# Substitutions in a minibinder against an NYN domain-containing protein

The target was an NYN domain-containing protein from unclassified Candidatus Latescibacteria, possibly a single domain of it.

Target sequence: MFEQIGREVHTLRVETKRLQEPEARVVKPYGEDARVGVFVDVQNVFYAARQFNARVDFEKLLEATVGKRRLIKAIAYVVQSPDVDQTSFVSMLQQKSYEVKRKDLRLRSDGSAKGDWDMGMAIDIIGLADKLDVVVIVSGDGDFVSLVQLVKTMGPKVEVFSFVHNTARDLVQAADSYYSIDEGLLLMMNNHANRRTEAETEEEKESETVRT

Starting 93-residue minibinder: SELRRQFEEIKEAVNEQIAEIIEEEGLEDGPSTAKFDVMLGFEDTILIDYYFEDEDGNEYETNGVYFDANDPDSKDEVIEEIVDTYREFVEEQ

Predicted starting complex, target first:
Amino acid sequence: MFEQIGREVHTLRVETKRLQEPEARVVKPYGEDARVGVFVDVQNVFYAARQFNARVDFEKLLEATVGKRRLIKAIAYVVQSPDVDQTSFVSMLQQKSYEVKRKDLRLRSDGSAKGDWDMGMAIDIIGLADKLDVVVIVSGDGDFVSLVQLVKTMGPKVEVFSFVHNTARDLVQAADSYYSIDEGLLLMMNNHANRRTEAETEEEKESETVRT
Amino acid sequence: SELRRQFEEIKEAVNEQIAEIIEEEGLEDGPSTAKFDVMLGFEDTILIDYYFEDEDGNEYETNGVYFDANDPDSKDEVIEEIVDTYREFVEEQ
Repeated sequence: MFEQIGREVHTLRVETKRLQEPEARVVKPYGEDARVGVFVDVQNVFYAARQFNARVDFEKLLEATVGKRRLIKAIAYVVQSPDVDQTSFVSMLQQKSYEVKRKDLRLRSDGSAKGDWDMGMAIDIIGLADKLDVVVIVSGDGDFVSLVQLVKTMGPKVEVFSFVHNTARDLVQAADSYYSIDEGLLLMMNNHANRRTEAETEEEKESETVRT
Repeated sequence: SELRRQFEEIKEAVNEQIAEIIEEEGLEDGPSTAKFDVMLGFEDTILIDYYFEDEDGNEYETNGVYFDANDPDSKDEVIEEIVDTYREFVEEQ
């Protein structure tokens, strides 16, 4: 009994070590031939973009994450609710070449709602890793640090796109490359209320400066 | 739900006010209806992407605004923002 268990554990470790061994990765094409998977946490992006009073241009985001490389798969992970009809948003993403995965928002016993894609994204990324040279994660959520570290041992380079102000430092450090989402990837919402507030603030700063 | 109810009120109020502007300005052509695309946030928030549509289905003035059902001022601010955007567009014609 114990000897057979010991052999099974040894066999598993050998297989794991062989999968982690980089000999198959001596030279991989990371230029225009690199195979890219893009994985977008839509709610995280929503939360971060709101703080800029902006929304993400998902077409430009896909172009920026892929560049001149080969797109293998782009997945946008969306939370849905019967209270909100997102049909047009989902259709727009599909027209921009995203595969859209949807998960229902579930109410908890305390009345709060939960719907996150962390585990689902992780499963998809791990399952596709052997087909990709680059994994692009679009999220600033520090919960992805362990996933990034694991995926890097599986072969792909990991790139992270997110908003600087909403990105865990550990995630930036774990990624092979970090790219900031800024105005070039945003659709700015120049709302009337925001314009008035900005003008009033600038006038206050100028008045204080003159008095000094 | 409260989010659904308030969002339906927003859509209704915006289109009622657009209809009033059309009548007041005597507009015979151009966009006459606001259309709304939404993205679900968290904690009773949505991103409202909106545009104005004419009778032929042409789309004008795509923009966005956040609605927060937990902020008592948000509904009226959103309605005002969308209607102001419409008014500015038709005055530029």

The starting site comprised a target helix bearing Phe46, Tyr47 and Arg50, the neighbouring Arg55, and loops around Val84 and Met189. All structures and changes in binding described here were predicted, not measured. Each trial altered the best binder so far, called the reference, and was compared with it.

(1) S1D made the modelled interface deteriorate. Binder Ser1 had hydrogen-bonded to target Asp83, whereas aspartate made a backbone hydrogen bond, and binder Tyr66 lost its bond to the target's Arg50 backbone. Placing one carboxylate near another was probably unfavourable. The starting design remained the reference.

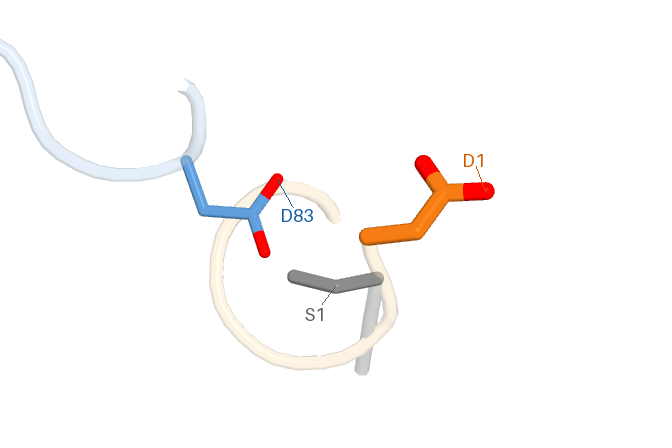
S1D near target Asp83, with the old side chain gray, the new one orange and target residues blue. Dashes in these pictures mark polar contacts in a single prediction; the text goes by what most predictions agree on, which may be fewer bonds.

(2) With F42N, I46A and L47K, the modelled interface deteriorated sharply, and no reliable pose emerged. The original residues had packed against target Tyr47 (position 42), Val84 (position 46), and Phe46, Arg55 and Met189 (position 47). Losing three hydrophobic side chains and bringing lysine near arginine could both have contributed. None was kept.

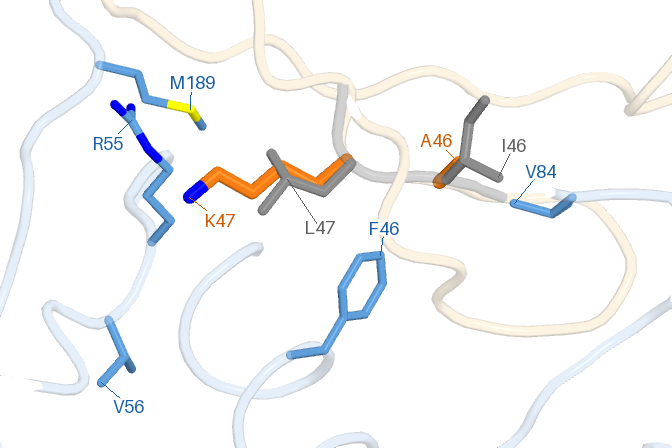
L47K and I46A overlaid on the reference pose, with target Phe46, Arg55, Val84 and Met189.

(3) The modelled interface deteriorated with V65F and Y66F, which were dropped. Binder Phe65 reached target Asn191, but binder Gly64 lost its backbone bond there. Binder Phe66 still touched target Arg50 and Met189 but lacked tyrosine's Phe46 contact and its hydrogen bonds to the Arg50 and Ala54 backbones. The hydroxyl may have mattered, although it was not tested alone.

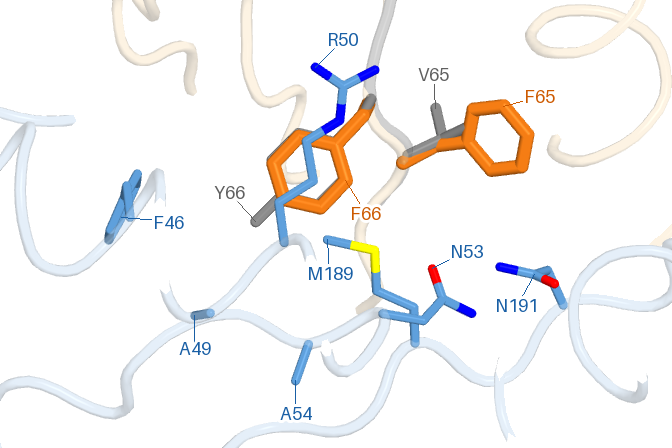
Y66F and V65F with target Phe46, Arg50, Ala54, Met189 and Asn191.

(4) D44P, T45V and E80A improved the modelled interface and gave a new reference. Binder Thr45, in a strand, had only grazed target Phe46 and Arg50; valine packed against both and Tyr47, as suits a nonpolar side chain beside aromatic rings. Positions 44 and 80 made no stable contact before or after. The pose also shifted, bringing binder Leu40 against target Phe46 and Phe89, so valine could not be credited alone.

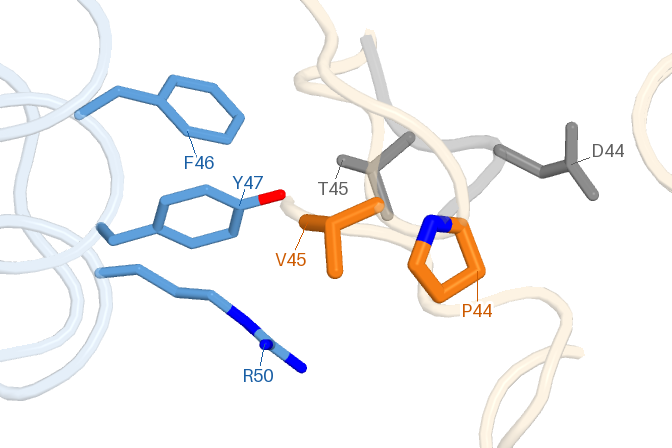
T45V and D44P with target Phe46, Tyr47 and Arg50.

(5) M39P and N63D, both in loops, improved the modelled interface greatly and were carried forward. Binder Pro39 only brushed target Phe89, against which methionine had packed. At position 63, aspartate gave up asparagine's contacts with target Leu187 and Met188 but gained hydrogen bonds to Asn190 and Asn191 and a salt bridge with Arg195. Binder Asp49 also paired with target Arg55. Charge complementarity plausibly helped, as might a stiffer loop.

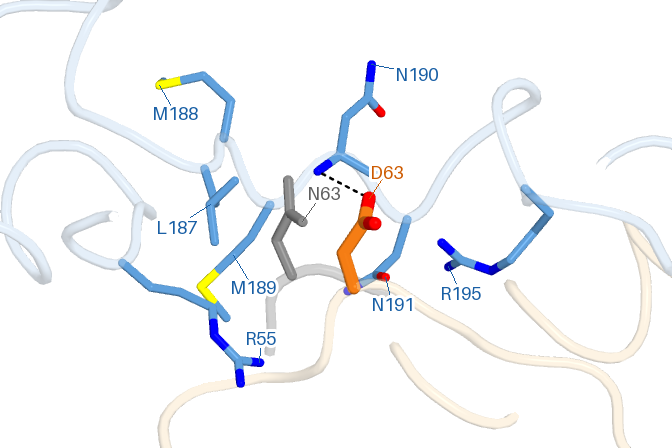
N63D with target Arg55, Met189, Asn190, Asn191 and Arg195.

(6) L3F, P39I and F42L caused a large deterioration of the modelled interface and were discarded. Binder Phe3 added contact with target Val84, and binder Ile39 packed against target Phe89. However, binder Phe42 had contacted target Val42, Gln43, Phe46, Tyr47, Val78 and Val79, and leucine retained only Gln43, Tyr47 and Val79. Poorer filling of this hydrophobic pocket was a likely contributor.

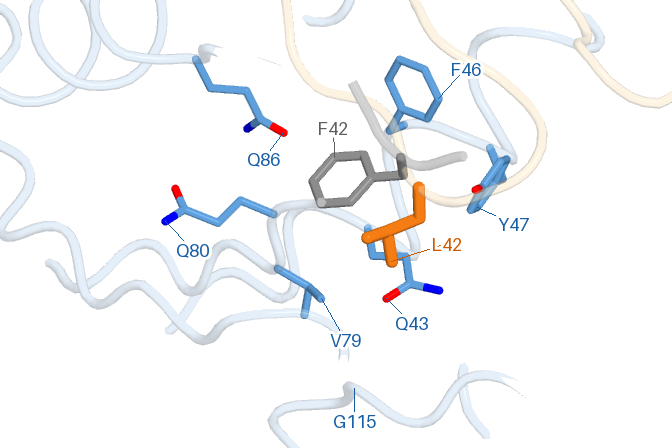
F42L with target Gln43, Phe46, Tyr47 and Val79.

(7) After L47V and D63Q, the modelled interface deteriorated, and the reference stood. At binder position 47, the shorter valine traded contact with target Met189 for Phe46. Neutral glutamine at 63 lost the salt bridge to target Arg195 and the hydrogen bonds to Arg55 and Asn190. Either substitution could have been responsible.

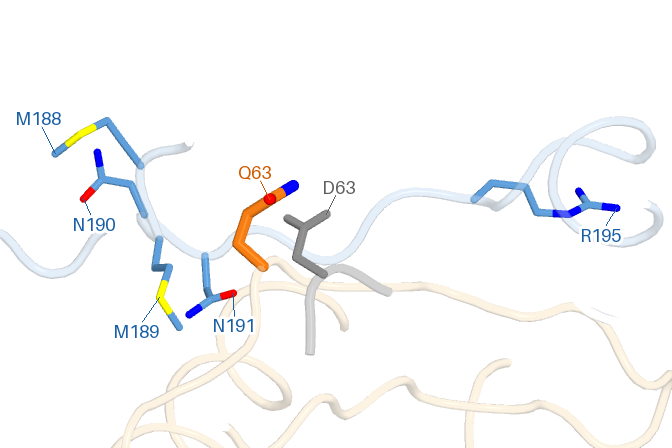
D63Q with target Met189, Asn190, Asn191 and Arg195.

(8) F42P with D63N made the modelled interface deteriorate severely, leaving no dependable pose, and neither was kept. Asparagine at 63 had supported a pose in earlier designs, so proline was the stronger suspect. It removed the pocket-filling ring and the backbone NH, and it generally fits strands poorly.

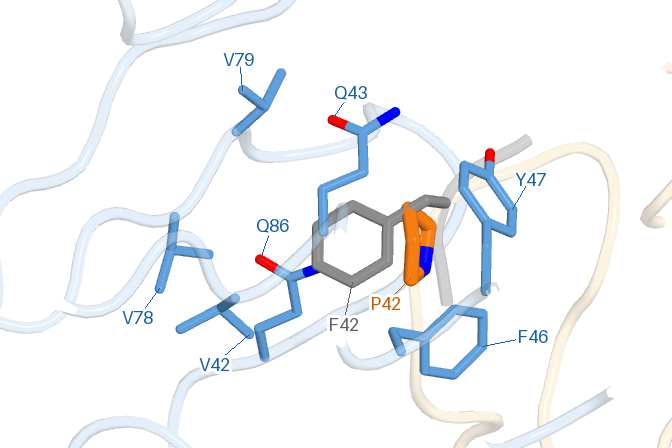
F42P overlaid on the reference pose, with target Val42, Phe46, Tyr47, Val78 and Val79.

(9) P44K and V45I left the modelled interface essentially unchanged and were not adopted. Binder Ile45 packed against target Phe46, Tyr47 and Arg50 as valine had, while lysine lost proline's marginal contact with Tyr47. Backbone bonds from binder residues 42 and 43 to target Tyr47 disappeared without evident net cost.

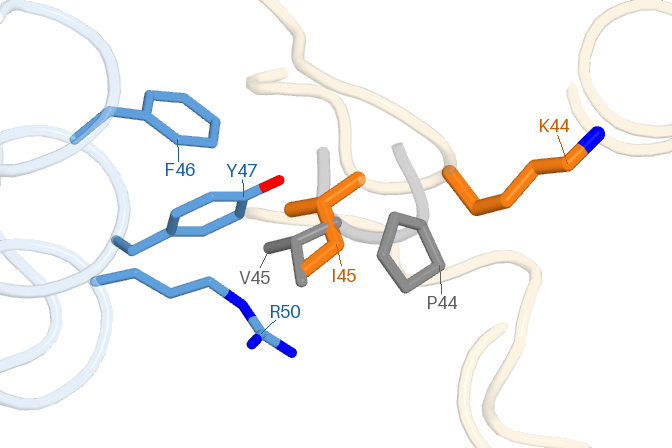
V45I and P44K with target Phe46, Tyr47 and Arg50.

(10) The modelled interface held steady with D49E. Both acids formed a salt bridge with target Arg55, suggesting that either length suited this strand position, although binder Asp63 lost its backbone bond to that arginine. Aspartate was retained.

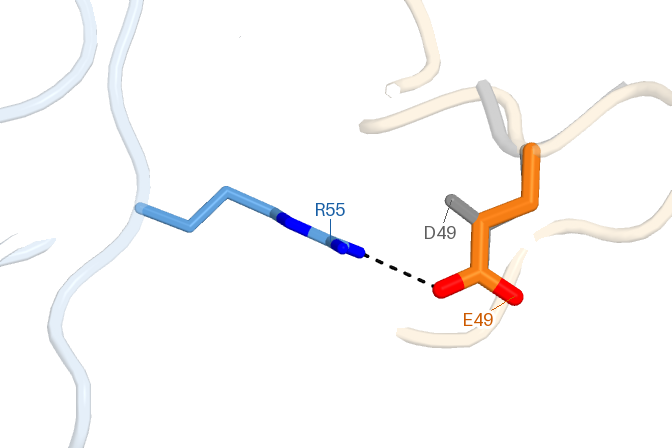
D49E with target Arg55.

(11) Y66D alone made the modelled interface deteriorate greatly, with no credible pose, and was rejected. Binder Tyr66 had lain against target Phe46, Arg50 and Met189 and hydrogen-bonded to the Ala54 backbone. A short carboxylate presumably could replace neither that surface nor that reach, despite the nearby arginine.

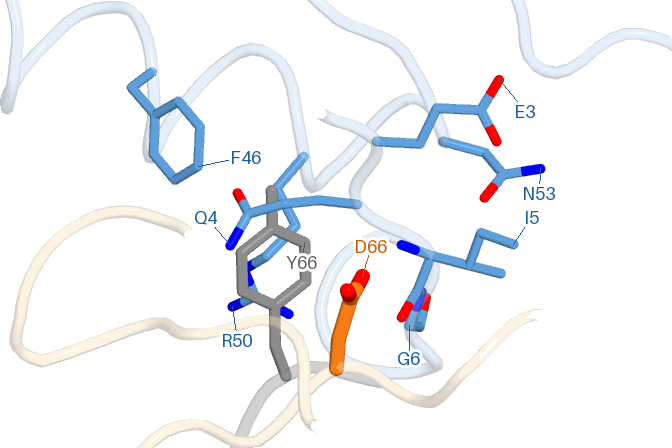
Y66D with target Phe46, Arg50 and Asn53.

(12) With V38Q, the modelled interface deteriorated, so valine stayed. Binder Val38, in a loop, had packed against target Val84, whereas polar glutamine merely skimmed Asp85. Despite some new contacts elsewhere, binder Asp49 and Asp63 lost their bonds to target Arg55, suggesting effects beyond the loop.

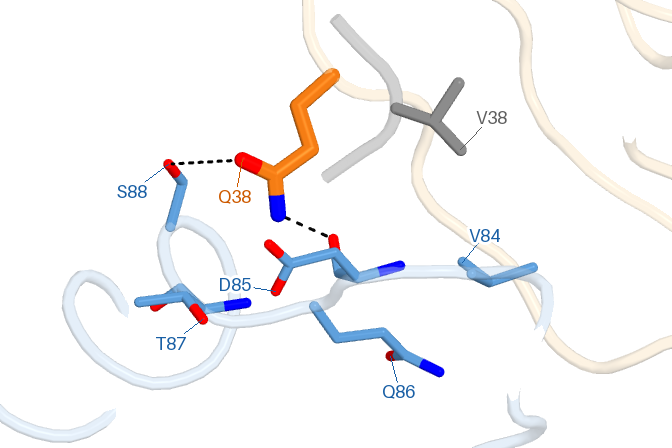
V38Q with target Val84, Asp85 and Gln86.

(13) V38W brought a large deterioration of the modelled interface and was also rejected. Tryptophan made no lasting target contact, and the same bonds to target Arg55 were lost. Taken with glutamine, this suggested that target Val84 needed a partner both compact and nonpolar.

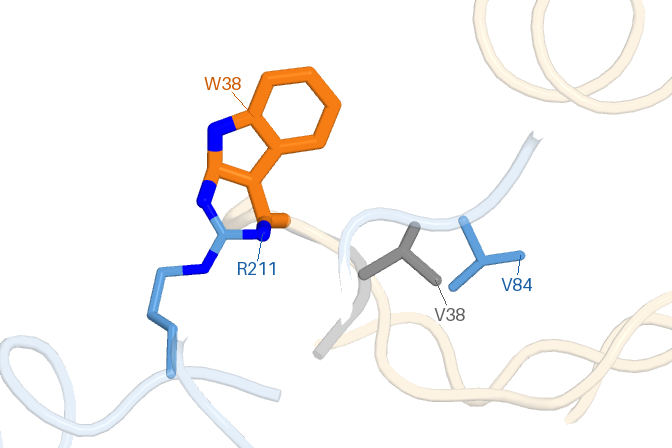
V38W with target Val84 and Arg211.

(14) E43G improved the modelled interface and became the reference. Binder Glu43, in a loop, had made a backbone hydrogen bond to target Tyr47 but held its negative charge close to target Asp83. Glycine hardly touched Tyr47, so the gain probably came from relieved repulsion, perhaps aided by backbone flexibility.

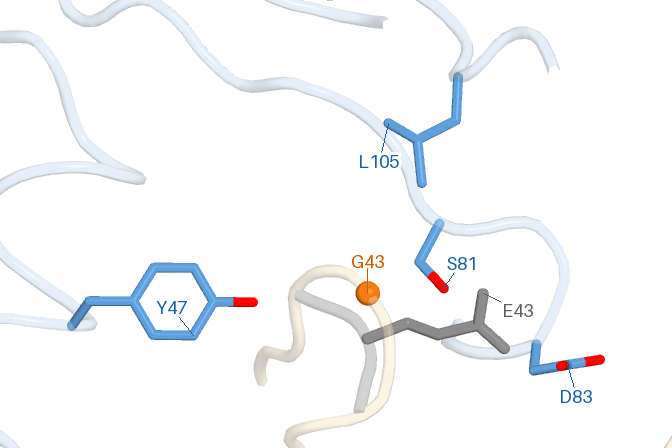
E43G with target Tyr47, Ser81 and Asp83.

(15) The modelled interface deteriorated sharply with F42T, and phenylalanine was retained. Threonine added hydrogen bonds to target Gln43, Val79 and Ser81 but no longer packed against Val42, Val78 or Val79. Binder Arg4 also lost its salt bridge to target Asp83. This lone substitution suggested that polar bonds could not make up for the ring's bulk.

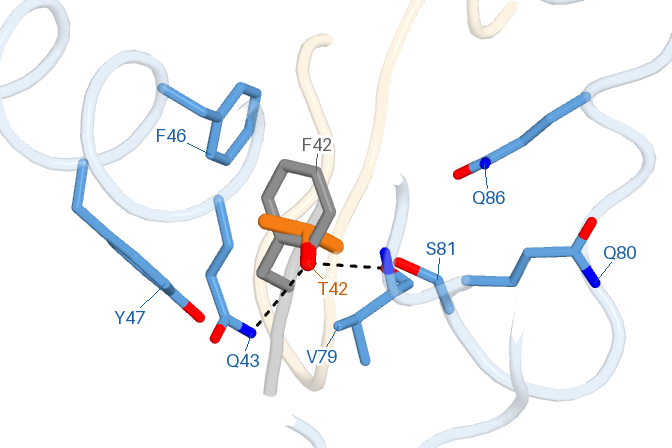
F42T with target Gln43, Phe46, Tyr47, Val79 and Ser81.

(16) G41Q and V45L led to a large deterioration of the modelled interface and were not kept. Binder Gln41 preserved glycine's backbone bond to target Gln86 and packed against Val84, while binder Val38 lost that contact, possibly through crowding. Binder Leu45 touched the same target residues as valine. The contacts did not clearly explain the size of the decline.

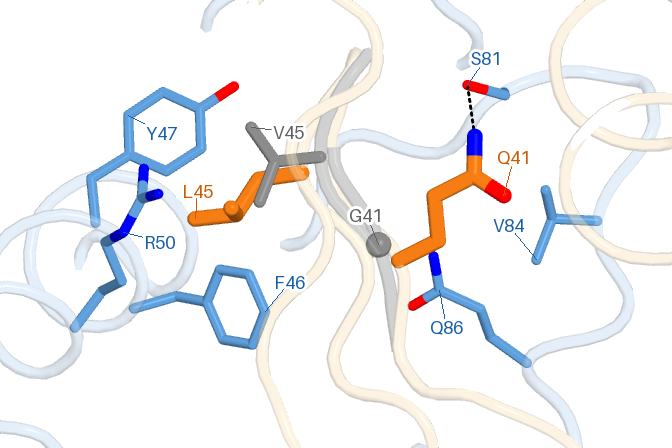
V45L and G41Q with target Phe46, Tyr47, Arg50, Val84 and Gln86.

The best design came from trial 14 and carried M39P, E43G, D44P, T45V, N63D and E80A. Its modelled interface was confidently predicted and greatly improved over the start.

Final sequence: SELRRQFEEIKEAVNEQIAEIIEEEGLEDGPSTAKFDVPLGFGPVILIDYYFEDEDGNEYETDGVYFDANDPDSKDEVIAEIVDTYREFVEEQ

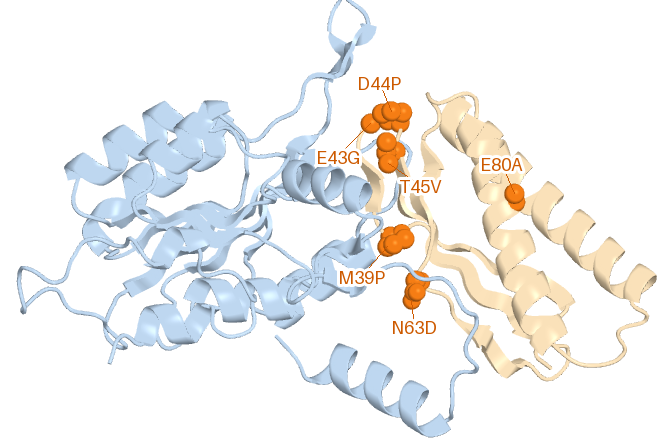
The final complex, with the target pale blue, the binder pale orange and side chains differing from the start as orange spheres.

Against this target, the predictions favoured hydrophobic packing flanked by complementary charges. Binder Phe42 filled the pocket formed by target Val42, Phe46, Tyr47, Val78 and Val79, and binder Tyr66 covered target Phe46, Arg50 and Met189. Compact valine at binder position 38 suited target Val84, and valine or isoleucine at 45 suited the target helix. Either acid at binder position 49 paired with target Arg55. Gly41, Leu47 and Asp63 were favoured in the binder too, though only on evidence from combined substitutions; in the final model, Asp63 made hydrogen bonds without the salt bridge to target Arg195.

The predictions argued against smaller or polar residues at binder position 42, aspartate at 66, bulky or polar residues at 38, and acids at 1 or 43, near target Asp83.